# Refining a nanobody against the co-chaperone HscB

The target is HscB from Eurotiomycetes fungi, a co-chaperone in iron-sulfur protein assembly. The site is a largely helical surface, mixing hydrophobic and polar side chains, together with nearby loops.

Target sequence: MHIMPASGFSAVSNPSPLQNGEQNNSTDDAESLINKPPDISTHYTIFPETIPVPPPRGSFSISIPDLRREFLRLQARAHPDKYPPGPKKQRAEALSSRINEAYRALSDPLSRAQYILASQHGIDLEAEDGAKDHPQDMETLMRVLEVQETIEEAQDELTVAQLKEENEERINGCVAALGSALDQGNIDEARKECVRLRFWYTIREGLREWEPGKGVRLIH

Starting nanobody sequence: EVQLQASGGGFVQPGGSLRLSCAASGATSGISISGWFRQAPGKEREFVSAIVNLGFIIHYYADSVKGRFTISRDNSKNTVYLQMNSLRAEDTATYYCAWLPLGSSSRGTDYWGQGTQVTVSS

Here is the predicted structure of the unmutated complex.
């Protein structure tokens, strides 16, 4: 599966489409997204085919392939590039941007959970002012420190491949626990799982950057 | 390249307060763990408190200090503080600050400041 192209046209398209001007505005105006916009009141209402019963009544878990398919269909109907400069183009661009925002938020379990916590429970995990104290999990912190040290000491690709597999298992476990917590209305546990998931996402980035010899400690 | 300077230790009676400071120079923006450890004579070094910045801030406290100590950070001064209240004799130790990068393999070094002595005695 390939990432959706920004133009909203086939990824294998050639310059010839620019010559054609793919102007379907007169034939598609009644079906244009600016004339029949989705319900944009939440991120979830934008994707009713994928998410017919949104949280809290539905599950946290989402079919990502279905979400991507619905996202691509909506973007194809937005067609901002088919409008000349003016109010219709501005509305199409705003709608396309809103759809992108919702898709990005819902595609990743951590951002999806952050959205739910903020929109439904008034909890902003990223508030910098220190007004909210996030729940600590000392066991996770100590484990993260151990894993980080192992990454820094790793000298071969086999060890790193093992660490990557273990980290993906931890991520998958956190995602499952996060979904269960949100589905049960256990907000305190959901906050803890968000912190745990962010730790393992951070470790994942360190593993992706690893190169032979880069983390070797020098002996004095 | 990160240099840590810990200060603020001293002598205090039980029940008193002290504020430790750890000024970091050379630290870059990024995900890291800034914290305090302590070591009493004849004992192993133990974790006291830390701030972790993961894009959101988490404070950690060892059970033995929770409710009495408060960790904080002044980003404009790149300084981490440990406010220690209701001090007890068992808090007597050399206190070390540390800066521990996270999520990168480019650093092979944990950074430690010089210790500052805290003595709680009547």
């Amino acid at each position: 599966m390939h990432i959706m192209p920004a133009s909203g046209f086939s990824a294998v398209s050639n310059p010839s489409p620019l010559q054609n001007g793919e102007q379907n505005n007169s034939t598609d105006d009644a079906e244009s997204l600016i004339n029949k916009p989705p319900d944009i009141s939440t991120h979830y209402t934008i994707f009713p085919e994928t998410i017919p019963v949104p949280p809290p009544r539905g599950s946290f878990s989402i079919s990502i392939p279905d979400l991507r398919r619905e996202f691509l269909r909506l973007q194809a109907r937005a067609h901002p590039d088919k409008y000349p400069p003016g109010p219709k183009k501005q509305r199409a661009e705003a709608l396309s941007s809103r759809i992108n925002e919702a898709y990005r938020a819902l595609s990743d379990p951590l951002s999806r959970a952050q959205y739910i916590l903020a929109s439904q429970h008034g909890i902003d995990l990223e508030a910098e002012d220190g007004a909210k104290d996030h729940p600590q999990d000392m066991e996770t912190l100590m484990r993260v420190l151990e894993v980080q040290e192992t990454i820094e000491e790793a000298q071969d690709e086999l060890t790193v491949a093992q660490l990557k597999e273990e980290n993906e298992e931890r991520i998958n476990g956190c995602v499952a626990a996060l979904g269960s917590a949100l589905d049960q209305g256990n907000i305190d546990e959901a906050r803890k799982e968000c912190v745990r998931l962010r730790f393992w996402y951070t470790i994942r980035e360190g593993l992706r950057e690893w190169e032979p010899g880069k983390g070797v400690r020098l002996i004095h | 390249e990160v240099q840590l300077q810990a200060s603020g230790g001293g002598f205090v009676q039980p029940g008193g307060s002290l504020r430790l400071s750890c000024a970091a120079s050379g630290a870059t923006s990024g995900i890291s763990i800034s914290g305090w450890f302590r070591q009493a004579p004849g004992k192993e070094r133990e974790f006291v408190s830390a701030i972790v910045n993961l894009g959101f801030i988490i404070h950690y406290y060892a059970d033995s200090v929770k409710g009495r100590f408060t960790i904080s950070r002044d980003n404009s001064k790149n300084t981490v503080y440990l406010q220690m209240n209701s001090l007890r004799a068992e808090d007597t130790a050399t206190y070390y600050c540390a800066w521990l990068p996270l999520g990168s393999s480019s650093r092979g070094t944990d950074y430690w400041g010089q210790g500052t002595q805290v003595t709680v005695s009547s």

Every structure and outcome here reflects a computed view of the interface, not an experiment. Each design is built on the working design, the best so far, and compared with it.

## CDR2 and position 108 of CDR3

The first design changes valine 52 to asparagine and glycine 108 to aspartate. Val52 rests against the target's Phe199, while Gly108 grazes its Arg217. If these substitutions were made, predicted binding would be severely compromised. The variant cannot be placed reliably, so its contacts are unknown. A polar amide may suit the phenylalanine ring poorly, though either change could be responsible.

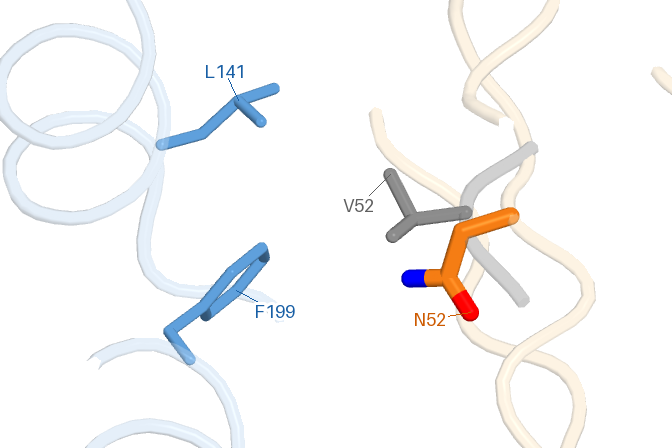
Valine 52 to asparagine, overlaid on the earlier pose, with the old side chain gray, the new one orange and target Leu141 and Phe199 blue. Only one of the repeated predictions is pictured each time, with dashes for its possible hydrogen bonds; the text follows the consensus of the predictions, so the two can differ.

The next design pairs phenylalanine 56 to threonine with glycine 108 to aspartate. Phe56 lies against the target's Leu125, Glu126, Val195 and Arg198. The pair is expected to make the nanobody a far looser binder than the working design. Thr56 only skims that patch, Asp108 finds no lasting partner, the nanobody shifts, and its Leu102 leaves the target's Val144. Threonine is plausibly too small and polar to replace the ring.

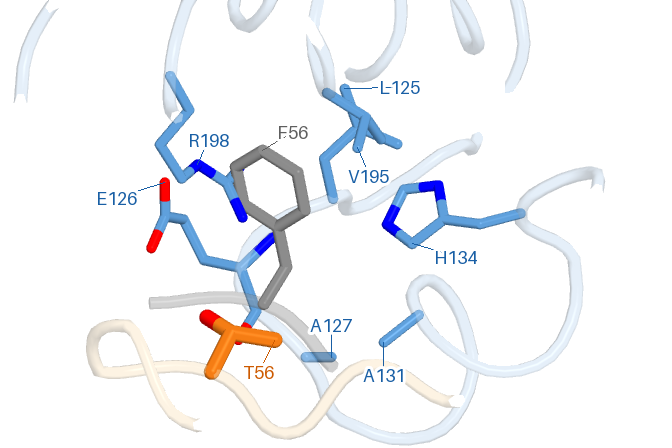
Phenylalanine 56 to threonine, among target Leu125, Glu126, Val195 and Arg198.

Another design changes isoleucine 58 to lysine and glycine 108 to glutamate. Ile58 sits against the target's His134 and Val195. This variant is predicted to bind the target far worse, and no dependable bound arrangement emerges. Putting a charge into a packed position may be costly, but the glutamate's share is unknown.

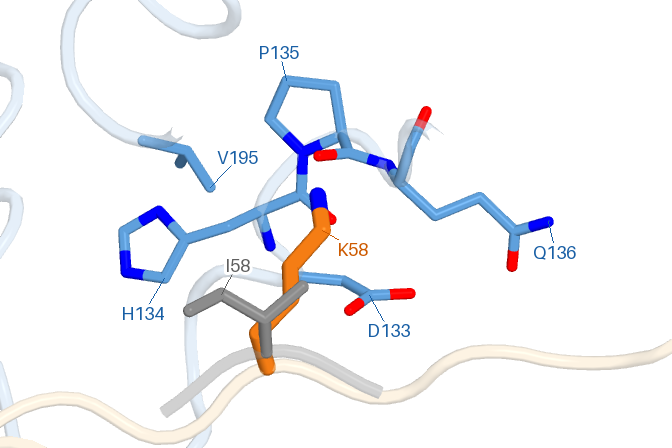
Isoleucine 58 to lysine, overlaid on the earlier pose near target His134, Gln136 and Val195.

Valine 52 to proline and glycine 108 to leucine revisit the positions beside the target's Phe199 and Arg217. With both in place, modelled binding would suffer greatly. The nanobody's placement becomes uncertain. Proline may distort the strand entering CDR2, and any replacement for Gly108 may cost CDR3 a backbone shape that favors glycine. The starting sequence remains the working design.

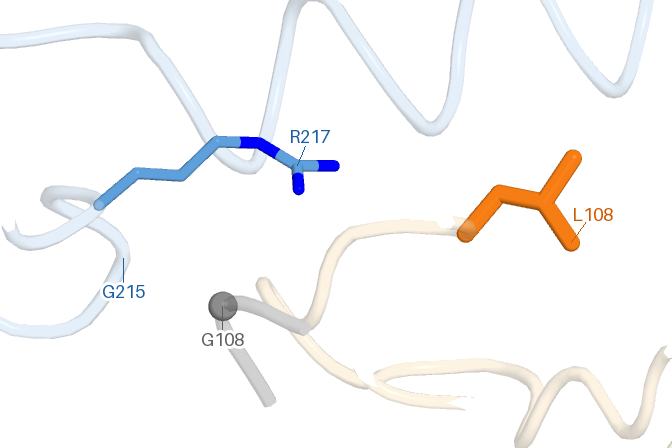
Glycine 108 to leucine, overlaid on the earlier pose beside target Gly215 and Arg217.

## The loops around the target's Arg198 and Thr202

The following design changes isoleucine 31 to serine in CDR1 and arginine 107 to tyrosine in CDR3. Ile31 leans on the target's Thr202, and Arg107 brushes its Glu152. The substitutions are predicted to leave the nanobody neither tighter nor looser, and are not kept. Ser31 hardly reaches Thr202, Tyr107 settles against the target's Lys214, and the binder's Leu102 loses target Val144. Gains and losses may cancel, or these contacts may matter little.

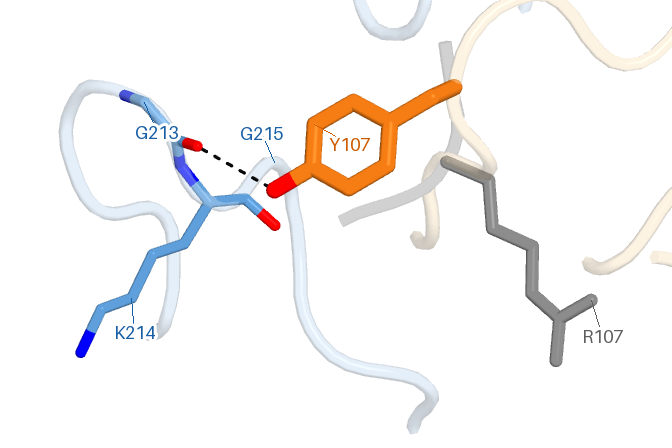
Arginine 107 to tyrosine near target Lys214, with the old binder overlaid on the new pose.

Next come leucine 54 to arginine and serine 105 to aspartate. Leu54 presses on the target's Arg198 and Phe199, with a backbone hydrogen bond to Arg198, while Ser105 meets the target's Trp210. The variant is computed to bind much worse and yields no trustworthy complex. Repulsion between the new arginine and Arg198 is one possible cause.

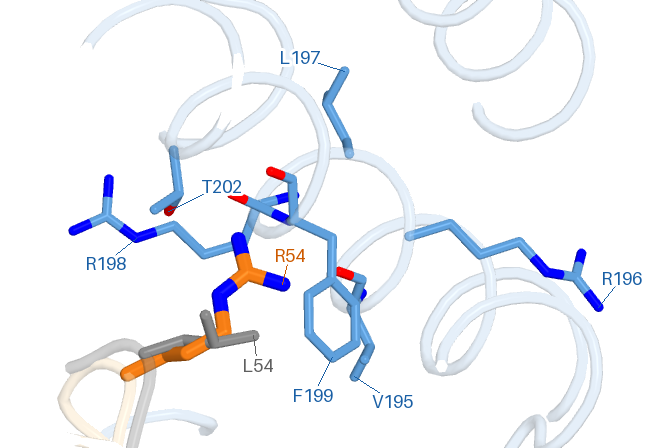
Leucine 54 to arginine, overlaid on the earlier pose near target Arg198, Phe199 and Thr202.

Leucine 54 to valine and phenylalanine 56 to proline alter two CDR2 residues that contact the target's Arg198. If both were made, binding would be expected to weaken sharply. The new contacts cannot be read with confidence. Both replacements are nonpolar, which suggests that side-chain reach or backbone shape matters as well as hydrophobicity.

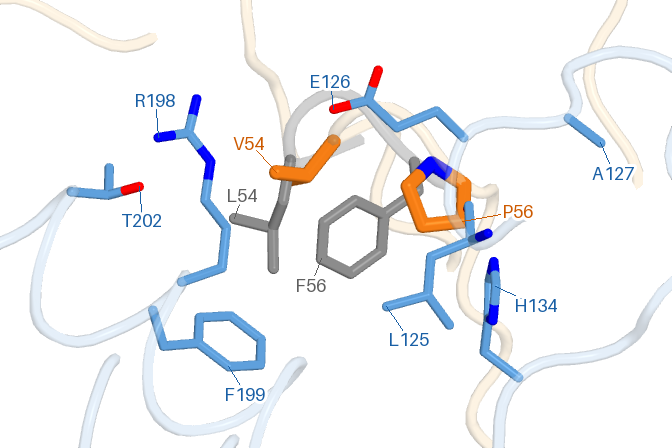
Leucine 54 to valine and phenylalanine 56 to proline, overlaid on the earlier pose near target Leu125, Arg198 and Phe199.

A further design changes isoleucine 58 to proline and glycine 103 to serine. Ile58 contacts the target's His134 and Val195, and Gly103 makes a backbone hydrogen bond to its Gln148. In the prediction, these changes make a much looser binder with no well-defined position. Proline lacks a backbone amide hydrogen and may disrupt the strand, while serine may crowd CDR3. The working design is unchanged.

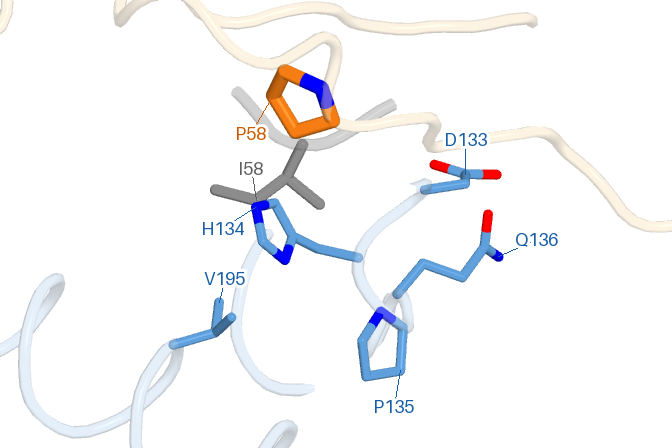
Isoleucine 58 to proline, overlaid on the earlier pose beside target His134 and Val195.

Serine 29 to aspartate is then combined with phenylalanine 56 to leucine. Ser29 has no consistent partner, whereas Phe56 covers the target's Leu125, Glu126, Val195 and Arg198. This variant is predicted to bind the target better and becomes the working design.

Asp29 also lacks a steady contact. Leu56 nestles against the target's Leu125, His134 and Arg198. In CDR3, Ser104 gains a hydrogen bond to target Glu209, while Leu102 loses its packing against target Val144 and Phe199. Leucine may fit better than the ring while retaining hydrophobic reach that threonine and proline lack, although its effect cannot be separated from that of Asp29.

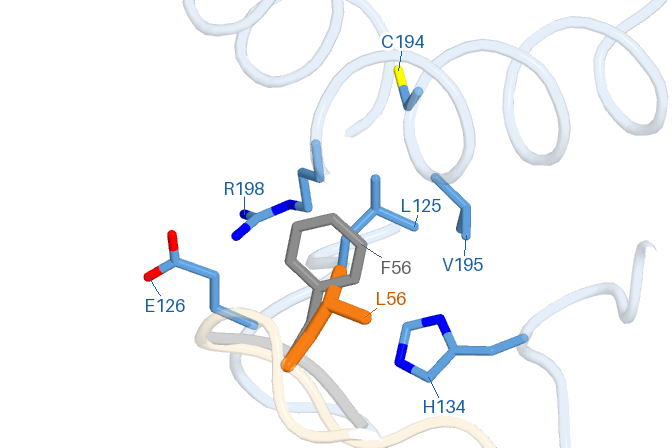
Phenylalanine 56 to leucine, among target Leu125, His134 and Arg198.

## CDR3 and the target's Gln148 and Glu152

On this background, a design changes isoleucine 31 to valine and aspartate 110 to leucine. Ile31 now only grazes the target's Thr202. Asp110, which forms a salt bridge with target Arg217 in the starting complex, here lies near the similarly charged target Glu152. If these substitutions were made, predicted binding would be compromised, so they are dropped.

Val31 and Leu102 gain packing against target Thr202, as does Leu100 against target Gln148. However, Leu110 scarcely meets Glu152, and the bond from Ser104 to target Glu209 disappears. Extra packing and relief from repulsion may not repay a lost hydrogen bond and a greasy side chain in polar surroundings.

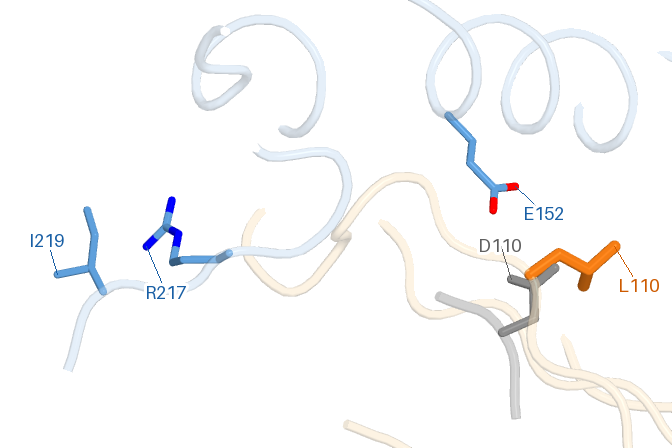
Aspartate 110 to leucine, near target Glu152, Arg217 and Ile219.

The next design changes leucine 102 to asparagine and glycine 108 to histidine. Leu102 rests on the target's Gln148, and Gly108 lightly touches its Glu152 and Gly215 through Arg217. The pair is expected to make a far looser binder than the working design. Asn102 holds no stable contact, and His108 just brushes Glu152. The nanobody shifts, separating its Ile33, Ile58 and Ser104 from the target's Leu141, His134 and Glu209, respectively. Losing either the leucine's bulk or the glycine's flexibility could unseat CDR3.

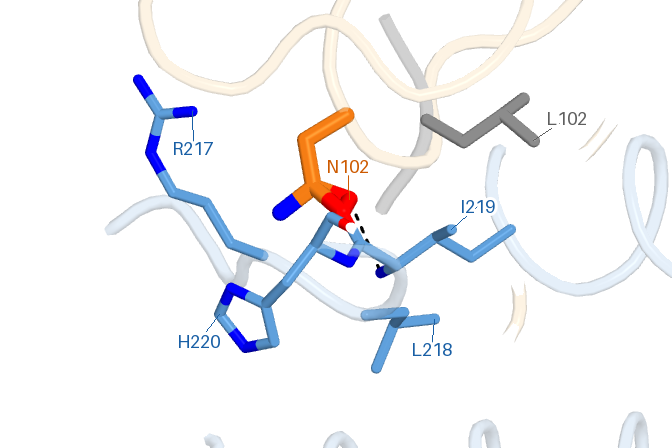
Leucine 102 to asparagine, with target Arg217 through His220 drawn and the old binder overlaid on the new pose.

Another design changes isoleucine 58 to leucine and aspartate 110 to serine. Ile58 lies against the target's His134 and Val195, and Asp110 sits close to its Glu152. The variant is computed to bind better, and both substitutions enter the working design.

Leu58 retains the His134 contact, and Ser110 hydrogen bonds to Glu152 through both backbone and side chain. The binder's Phe37 and Leu102 gain packing against target Leu145 and Thr202, respectively, while its Ile33 loses target Leu141. Serine plausibly turns repulsion into attraction, where leucine at 110 only removes the charge, but Leu58 may contribute too.

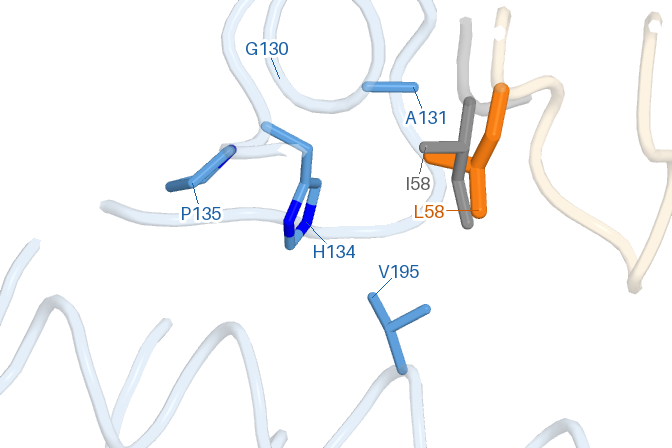
Isoleucine 58 to leucine, beside target Ala131, His134 and Val195.

Leucine 102 to threonine comes next, with glycine 103 to phenylalanine. Leu102 contacts the target's Gln148 and Thr202, while Gly103 skims its Thr202, Glu205 and Gly206. With these changes, modelled binding would weaken, and neither is kept. Phe103 lies against target Gln148 and Ile203 and forms a backbone-to-backbone hydrogen bond with Gly206. Yet Thr102 hardly reaches Gln148, the binder's Ser106 loses its hydrogen bond to that residue, and its Phe37 leaves target Leu145. The ring's new contacts apparently fail to offset these losses.

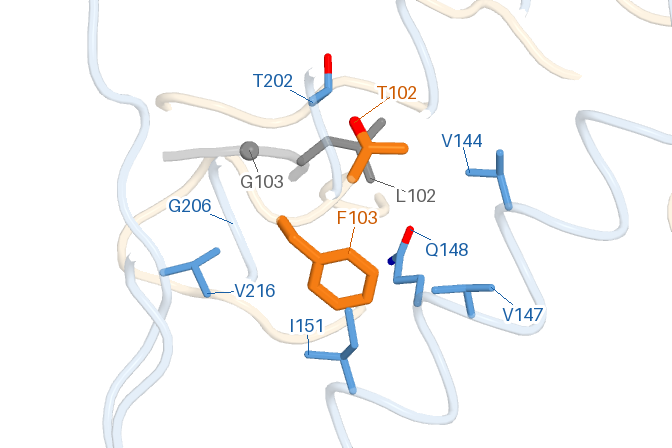
Leucine 102 to threonine and glycine 103 to phenylalanine, near target Gln148, Thr202 and Gly206.

## The CDR2 tip

This design changes leucine 54 to serine and leucine 56 to proline. Leu54 spans the target's Arg198, Phe199 and Thr202, with a backbone hydrogen bond to Arg198. Leu56 meets the target's Leu125, Glu126, His134 and Arg198. The substitutions are predicted to make a far looser binder, with no reliable docking arrangement. They probably strip away hydrophobic packing, and proline may also deform the turn.

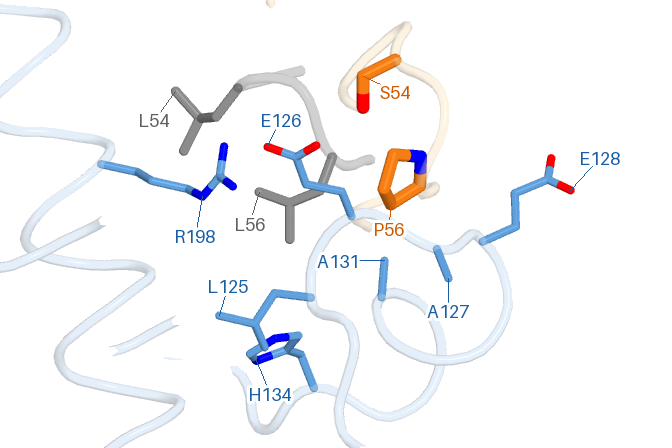
Leucine 54 to serine and leucine 56 to proline, overlaid on the earlier pose near target Leu125, His134 and Arg198.

## The whole interface

The best design carries serine 29 to aspartate, phenylalanine 56 to leucine, isoleucine 58 to leucine and aspartate 110 to serine. It is predicted to bind far better than the starting nanobody, through a confidently modelled interface.

Final sequence: EVQLQASGGGFVQPGGSLRLSCAASGATDGISISGWFRQAPGKEREFVSAIVNLGLILHYYADSVKGRFTISRDNSKNTVYLQMNSLRAEDTATYYCAWLPLGSSSRGTSYWGQGTQVTVSS

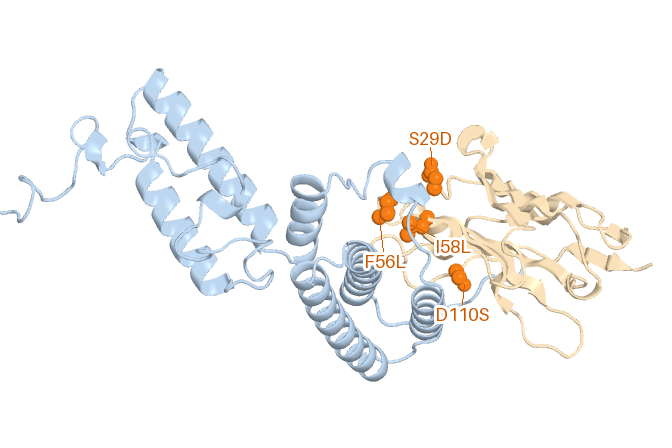
The final complex, with the target pale blue, the binder pale orange and the substituted side chains as orange spheres.

The predictions favor a hydrophobic center. The binder's framework aromatics Phe37, Phe47 and Tyr60, never varied here, together cover the target's Met138, Leu141, Met142 and Leu145. In CDR2, valine at 52 and leucines at 54, 56 and 58 suit the surface formed by target Leu125, His134, Arg198 and Phe199.

In CDR3, they favor leucine at 102 against target Gln148 and Thr202, and small hydrogen-bonding side chains at 104, 106 and 110, facing target Glu209, Gln148 and Glu152, respectively.

They disfavor proline, polar or charged residues at the CDR2 packing positions, smaller polar residues at 102, and replacement of the binder's Gly103 or Gly108. At 110, aspartate and leucine look less suitable than serine. Because the substitutions come in pairs, each preference for a single position remains an inference.